The target is the endoribonuclease YbeY from Candidatus Buchananbacteria.

Target sequence: MGKKIPKFFWQFWLNKTVRILKIKKKFEVSVAVVNDESIKKLNRIFRGKNKVTDVLSFAESEGQIKFFGDKNFLGEIIICYPQAVRQAKAFRHDVAQEIANLLIHGFLHLLGYDDQTEKQSKVMEELAEKIIKGKIK

Starting nanobody, numbered sequentially along the chain: QVQLQESGGGLVQAGGSLRLSCVASGRISSRTLMVWFRQAPGKERKFVAAISSGGTNYAESVKGRFTISRDNAKNTVHLQMNSLKPEDTAVYYCHSYRSPHSLEYWGKGTQVTVSS

In silico complex, binder last:
Amino acid sequence: MGKKIPKFFWQFWLNKTVRILKIKKKFEVSVAVVNDESIKKLNRIFRGKNKVTDVLSFAESEGQIKFFGDKNFLGEIIICYPQAVRQAKAFRHDVAQEIANLLIHGFLHLLGYDDQTEKQSKVMEELAEKIIKGKIK
Amino acid sequence: QVQLQESGGGLVQAGGSLRLSCVASGRISSRTLMVWFRQAPGKERKFVAAISSGGTNYAESVKGRFTISRDNAKNTVHLQMNSLKPEDTAVYYCHSYRSPHSLEYWGKGTQVTVSS
Repeated sequence: MGKKIPKFFWQFWLNKTVRILKIKKKFEVSVAVVNDESIKKLNRIFRGKNKVTDVLSFAESEGQIKFFGDKNFLGEIIICYPQAVRQAKAFRHDVAQEIANLLIHGFLHLLGYDDQTEKQSKVMEELAEKIIKGKIK
Repeated sequence: QVQLQESGGGLVQAGGSLRLSCVASGRISSRTLMVWFRQAPGKERKFVAAISSGGTNYAESVKGRFTISRDNAKNTVHLQMNSLKPEDTAVYYCHSYRSPHSLEYWGKGTQVTVSS
């Protein structure tokens, strides 16, 4: 099971994303951190892939079950902590940076960005890099 | 769908050099890990070298003899192999790992044969 990540870490990166993208609406997002087995099961059930992945996003408008909730609830982001650790090692940066990368990517999906094409993927990667490294205007 | 195409394999005498190339149809970005693996007949695929935006890694058996490099503008990764030994004989595979989504792709491999 992964290490607990403090709430202020999620709030910092989500707020920074909102500020960089100049979003004025208030949003709610659910973030969960899970192990390899849990995300593999979710990936199989909801994406048809029987393998571990690093992040899954479930927009409020997706799926067959509607959630009771705030009008501004965007959805859920599920991060696999052991996979994030392995990726951080492979990419030679700390785990906190890798989790931030995954969180930002998941959040961009909930905001309506997509990465189905290489052009779309480049846009999302450039936005994520701007958010990670950028300053707030 | 990313496709990987290896080239540069062949037959070479011990002590010689070869330069392998791997061209990716998709973009090599800061979120892409490019890896060379090799597989000798009847053996498991083994790690050789990796490159990412954060640097390089090498298997102990190839340190000092092999150099991995990349040209992001051409979506290409190279493996310069010097001081080749018969034990380097294998099929060499290019592998791409891309985050997020843990996307993995493999090339078909290129044969390297080192004769004594």

All structures and binding effects described here are computed, and experiments would be needed to confirm them.

## Round 1: positions 30 and 101

Changing S to T at position 30 and H to Y at position 101 gives a binder predicted to bind better. In CDR3, Y101 gives up histidine's hydrogen bonds to the target's H105 and D115, but keeps the backbone bonds to T53 and D54 and packs against R47 as well as H105. Position 30, in CDR1, only grazes the target's F91 either way, so the larger ring is the likelier contributor. Both changes are kept.

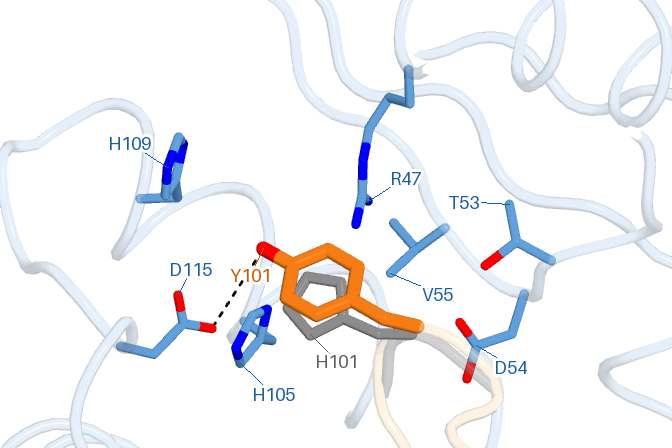
H to Y at position 101 near the target's R47, H105 and D115, with the old side chain gray, the new one orange and target residues blue. Each close-up shows one of several predicted models, with close polar atoms joined by dashes; the text follows the consensus of the predictions, so the two can differ.

## Round 2: positions 29 and 56

With S to K at position 29 and T to Q at position 56, the binder is predicted to bind better. K29 trades serine's hydrogen bond to the target's E125 for bonding and packing with S121, while neighboring T30 settles against E125. In CDR2, Q56 makes a backbone hydrogen bond to the target's R92, which threonine only brushed. These gains may outweigh a lost salt bridge between binder R98 and target E118. Both changes join the working design.

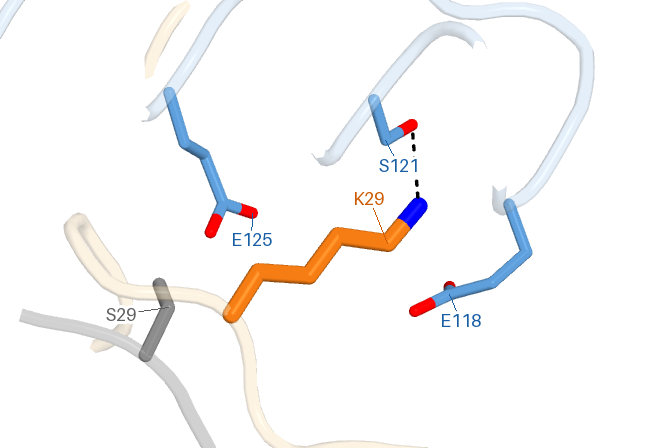
S to K at position 29, with the target's E118, S121 and E125.

## Round 3: positions 56, 99 and 100

This round combines Q to T at position 56, S to A at position 99 and P to G at position 100, and is predicted to bind better. T56 retains the backbone bond to the target's R92. A99 exchanges a hydrogen bond to the target's D54 for packing on F91. Where proline packed on the target's H105, G100 bonds through its backbone to D54 and H105, plausibly helped by glycine's flexibility and free amide hydrogen. Binder T30 also gains hydrogen bonds to target E125. All three changes are carried forward.

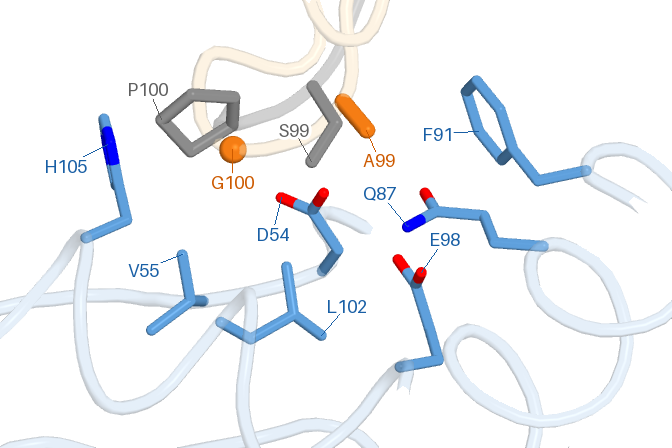
S to A at position 99 and P to G at position 100, with the target's D54, F91 and H105.

## Round 4: positions 30 and 101

After T to I at position 30 and Y to F at position 101, the variant is predicted to bind far worse, with no reliable placement on the target. In the working design, T30 hydrogen bonds to the target's E125, and Y101 now packs on H105, H109 and D115 and bonds to D115. Each change removes a hydroxyl near an acidic residue, which may explain the loss. Neither is kept.

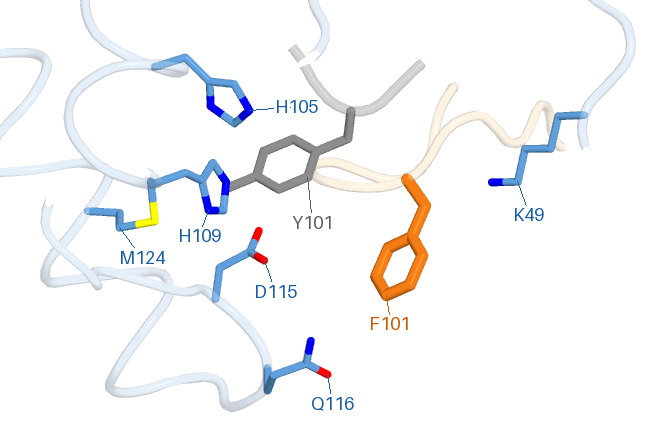
Y to F at position 101, overlaid on the earlier pose, with the target's H105, H109 and D115.

## Round 5: positions 31, 33 and 101

R to S at position 31, L to Y at position 33 and Y to M at position 101 yield a variant predicted to bind far worse. Its binding arrangement is uncertain. Serine cannot reproduce R31's salt bridge to the target's E98, tyrosine may crowd the spot where L33 meets the target's A90 and F91, and methionine lacks Y101's ring and hydroxyl. The working design stands.

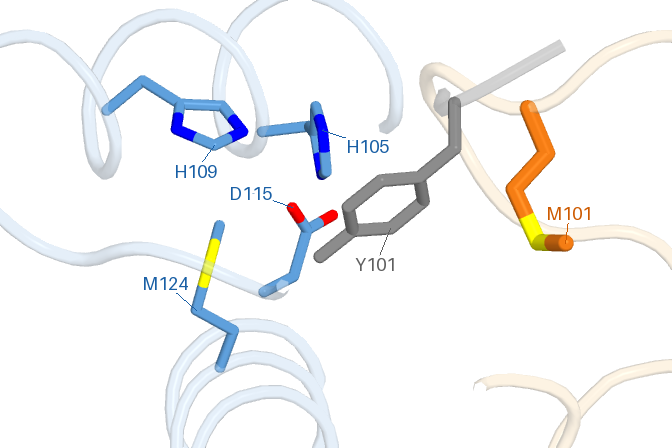
Y to M at position 101, with the target's H105, H109 and D115.

## Round 6: positions 27 and 30

The pairing of R to I at position 27 with T to L at position 30 is predicted to bind far worse. R27 forms salt bridges with the target's E118 and E125, whereas I27 makes no lasting contact. L30 keeps the packing and backbone bond at E125 but loses the side-chain bond, and binder K29 leaves target S121. Nonpolar side chains seem ill suited to this acidic patch, and both are dropped.

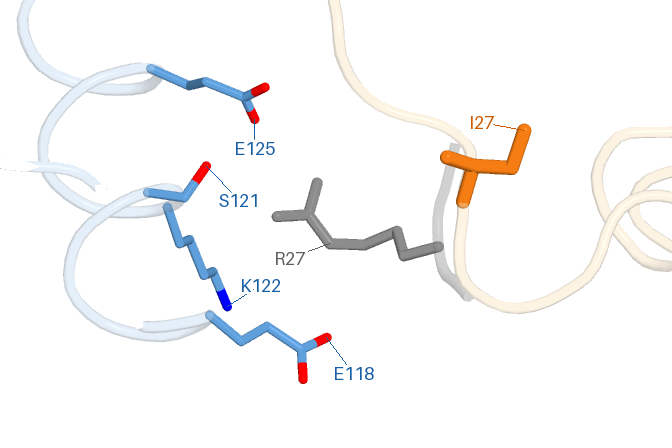
R to I at position 27, with the target's E118, K122 and E125.

## Round 7: positions 99 and 102

With A to S at position 99 and S to G at position 102, the binder is predicted to bind far worse. S99 still packs on the target's F91 and adds hydrogen bonds to Q87 and E98. G102, however, hardly reaches the target's T53 and D54, both of which S102 hydrogen bonds to. That loss is the more plausible cause, though it is not tested alone. Both changes are set aside.

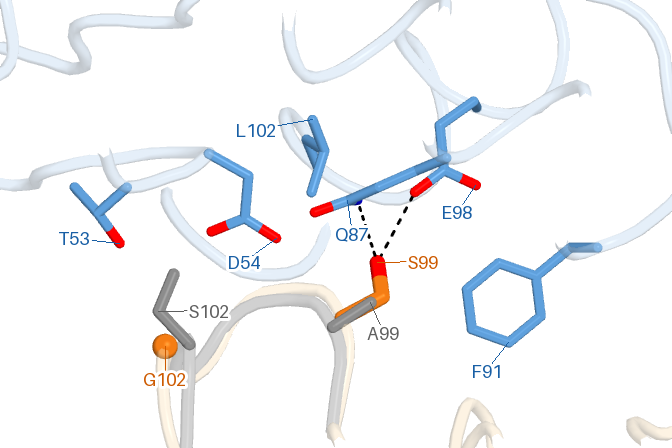
A to S at position 99 and S to G at position 102, with the target's T53, D54, Q87 and F91.

## Round 8: positions 31, 57 and 101

Combining R to Y at position 31, N to D at position 57 and Y to F at position 101 gives a variant predicted to bind far worse, without a dependable pose. The changes remove the charge that pairs with the target's E98, the amide that bonds to A90's backbone, and the hydroxyl near D115. Aspartate might pair with the target's R92, but no net benefit appears. None is retained.

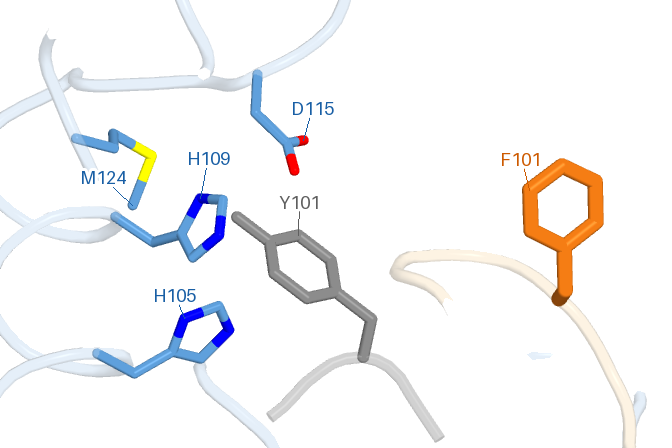
Y to F at position 101, superimposed on the earlier pose, with the target's H105, H109 and D115.

## Round 9: positions 31, 97 and 101

Here R to S at position 31 accompanies Y to L at position 97 and Y to H at position 101. The variant is predicted to bind far worse and cannot be placed with confidence. Leucine cannot supply Y97's hydrogen bonds to the target's Q83 and Q87, the E98 salt bridge is again forfeited, and histidine offers a smaller ring against H105. The working design is unchanged.

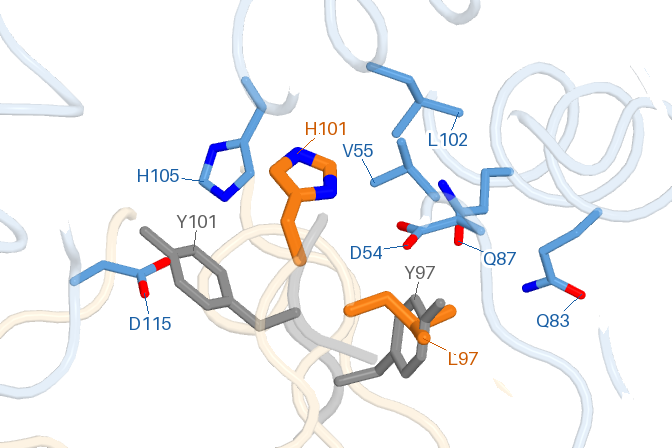
Y to H at position 101 and Y to L at position 97, with the target's Q83, Q87, H105 and D115.

## Round 10: positions 27, 57 and 101

A variant carrying R to H at position 27, N to Y at position 57 and Y to R at position 101 is predicted to bind far worse. No trustworthy pose emerges. Shorter, mostly neutral histidine is probably a poor partner for the target's E118 and E125, tyrosine may be too bulky beside A90 and R92, and arginine removes the aromatic ring at H105 and H109. All three are discarded.

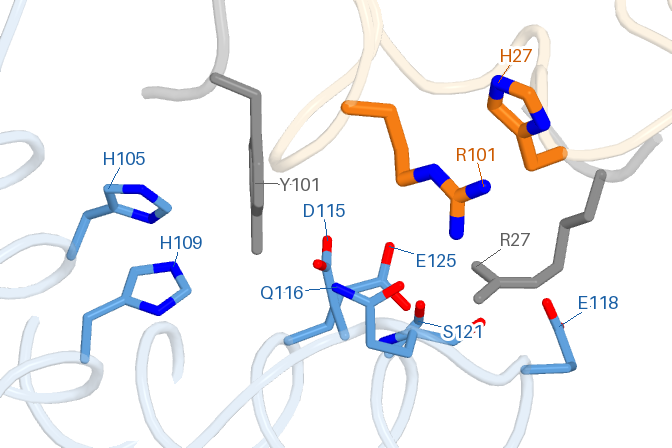
Y to R at position 101 and R to H at position 27, overlaid on the earlier pose, with the target's H105, D115, E118 and E125.

## Round 11: positions 29 and 101

Changing K to R at position 29 and Y to H at position 101 leaves the binder predicted to bind far worse. R29 loses lysine's hydrogen bond to the target's S121 and forms salt bridges with E118 and E125, while binder R27 loses its own to E118, suggesting competition. H101 bonds to the target's H105, H109 and D115 but no longer packs on H105. These contacts do not readily explain so large a drop. Neither change is adopted.

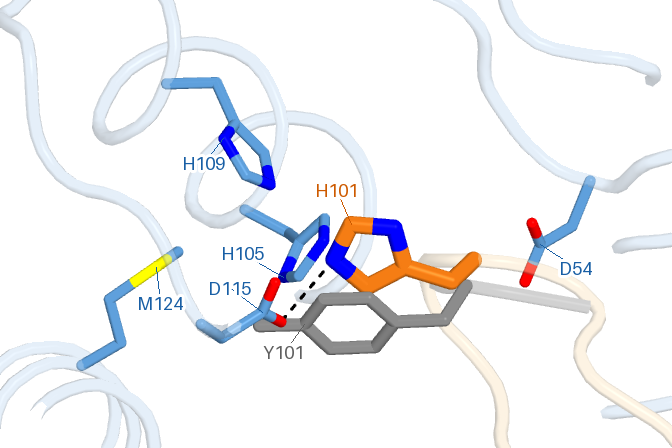
Y to H at position 101, with the target's H105, H109 and D115.

## Round 12: positions 52 and 56

With S to R at position 52 and T to S at position 56, the variant is predicted to bind far worse, and its position on the target is unresolved. S52 lies against the target's F91, where a long, charged side chain may not fit. Serine at 56 could in principle keep the backbone bond to the target's R92, making R52 the likelier problem. Both are left out.

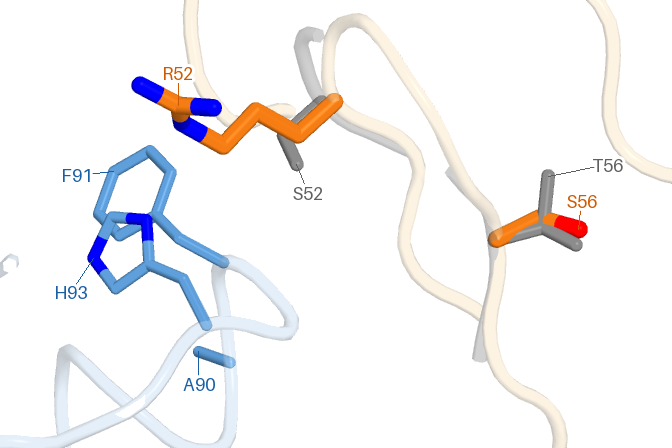
S to R at position 52 and T to S at position 56, laid onto the earlier pose, with the target's A90, F91 and H93.

## Round 13: positions 57 and 97

Together, N to K at position 57 and Y to T at position 97 give a binder predicted to bind far worse, with no convincing pose. Lysine would put a positive charge beside the target's R92, which N57 bonds to and packs against. Threonine is probably too short to reach the target's Q83 and Q87 as Y97 does. The working design stays.

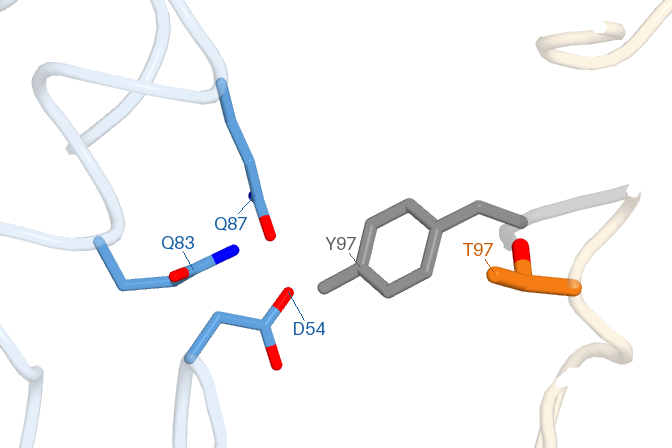
Y to T at position 97, overlaid on the earlier pose, with the target's D54, Q83 and Q87.

## Round 14: positions 101 and 102

The variant with Y to R at position 101 and S to Q at position 102 is predicted to bind far worse. R101 gains a salt bridge to the target's D115 but loses tyrosine's packing on H109. The longer Q102 bonds to the target's N43 and T53 but no longer to D54, and binder K29 and T30 also lose hydrogen bonds. The new charge pair apparently cannot compensate, and neither change is kept.

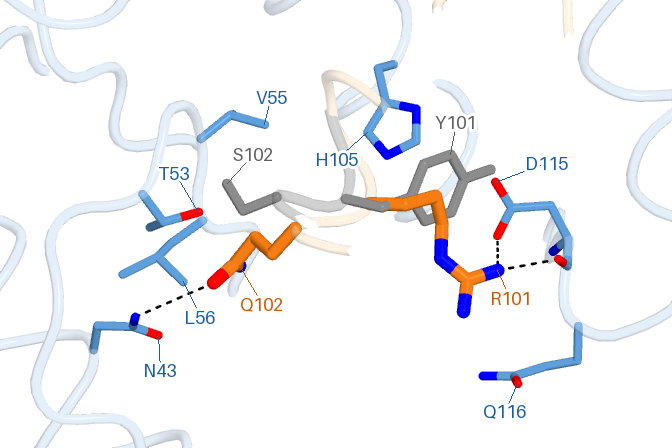
Y to R at position 101 and S to Q at position 102, with the target's N43, T53, H105 and D115.

## Round 15: positions 52, 100 and 102

S to A at position 52, G to Y at position 100 and S to H at position 102 produce a variant predicted to bind far worse. A52 preserves packing on the target's F91. Y100 packs on the target's L102 and H105 but loses the backbone bond to H105, while H102 trades bonds at T53 and D54 for ones at K51 and V52. The added bulk may displace CDR3. These changes are not carried forward.

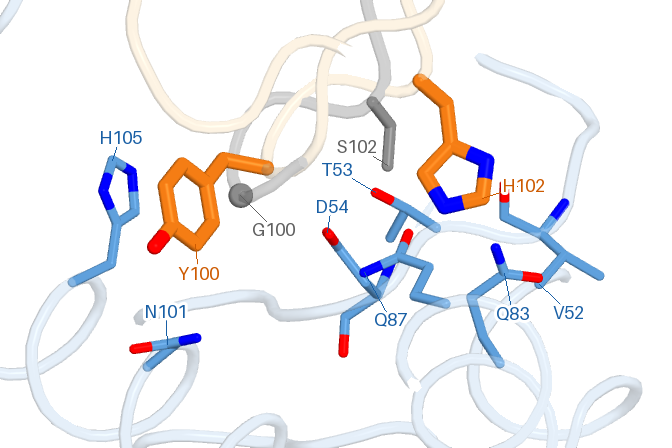
G to Y at position 100 and S to H at position 102, with the target's V52, T53, D54 and H105.

## What the predictions favor

The best design comes from round 3. It differs from the start by K29, T30, A99, G100 and Y101, has a confidently modelled interface, and is predicted to bind far better.

Final sequence: QVQLQESGGGLVQAGGSLRLSCVASGRIKTRTLMVWFRQAPGKERKFVAAISSGGTNYAESVKGRFTISRDNAKNTVHLQMNSLKPEDTAVYYCHSYRAGYSLEYWGKGTQVTVSS

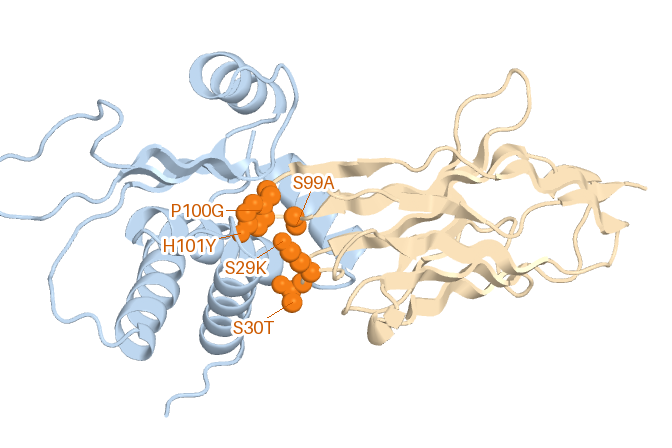
The final complex, with the target pale blue, the binder pale orange and side chains that differ from the start as orange spheres.

Every round changes several residues, so individual preferences remain inferences. In CDR1, the predictions favor positive and polar side chains: R27 and T30 at the target's E118 and E125 patch, K29 at S121, and R31 at E98. The target's F91 suits small or aliphatic partners in binder L33, S52 and A99, while binder T56 and N57 hydrogen bond to target R92.

In CDR3, the predictions favor Y97 reaching the target's Q83 and Q87, and Y101 combining ring packing on H105 and H109 with a hydrogen bond to D115. Compact G100 and S102 flank Y101, both bonding to the target's D54, and binder R98 pairs with target D115 and E125.

The predictions argue against nonpolar replacements at binder positions 27 and 30, losing R31 or either CDR3 tyrosine, adding bulk at 52, 100 or 102, and stripping the side chain from S102. Extra salt bridges do not rescue the variants that disturb these contacts.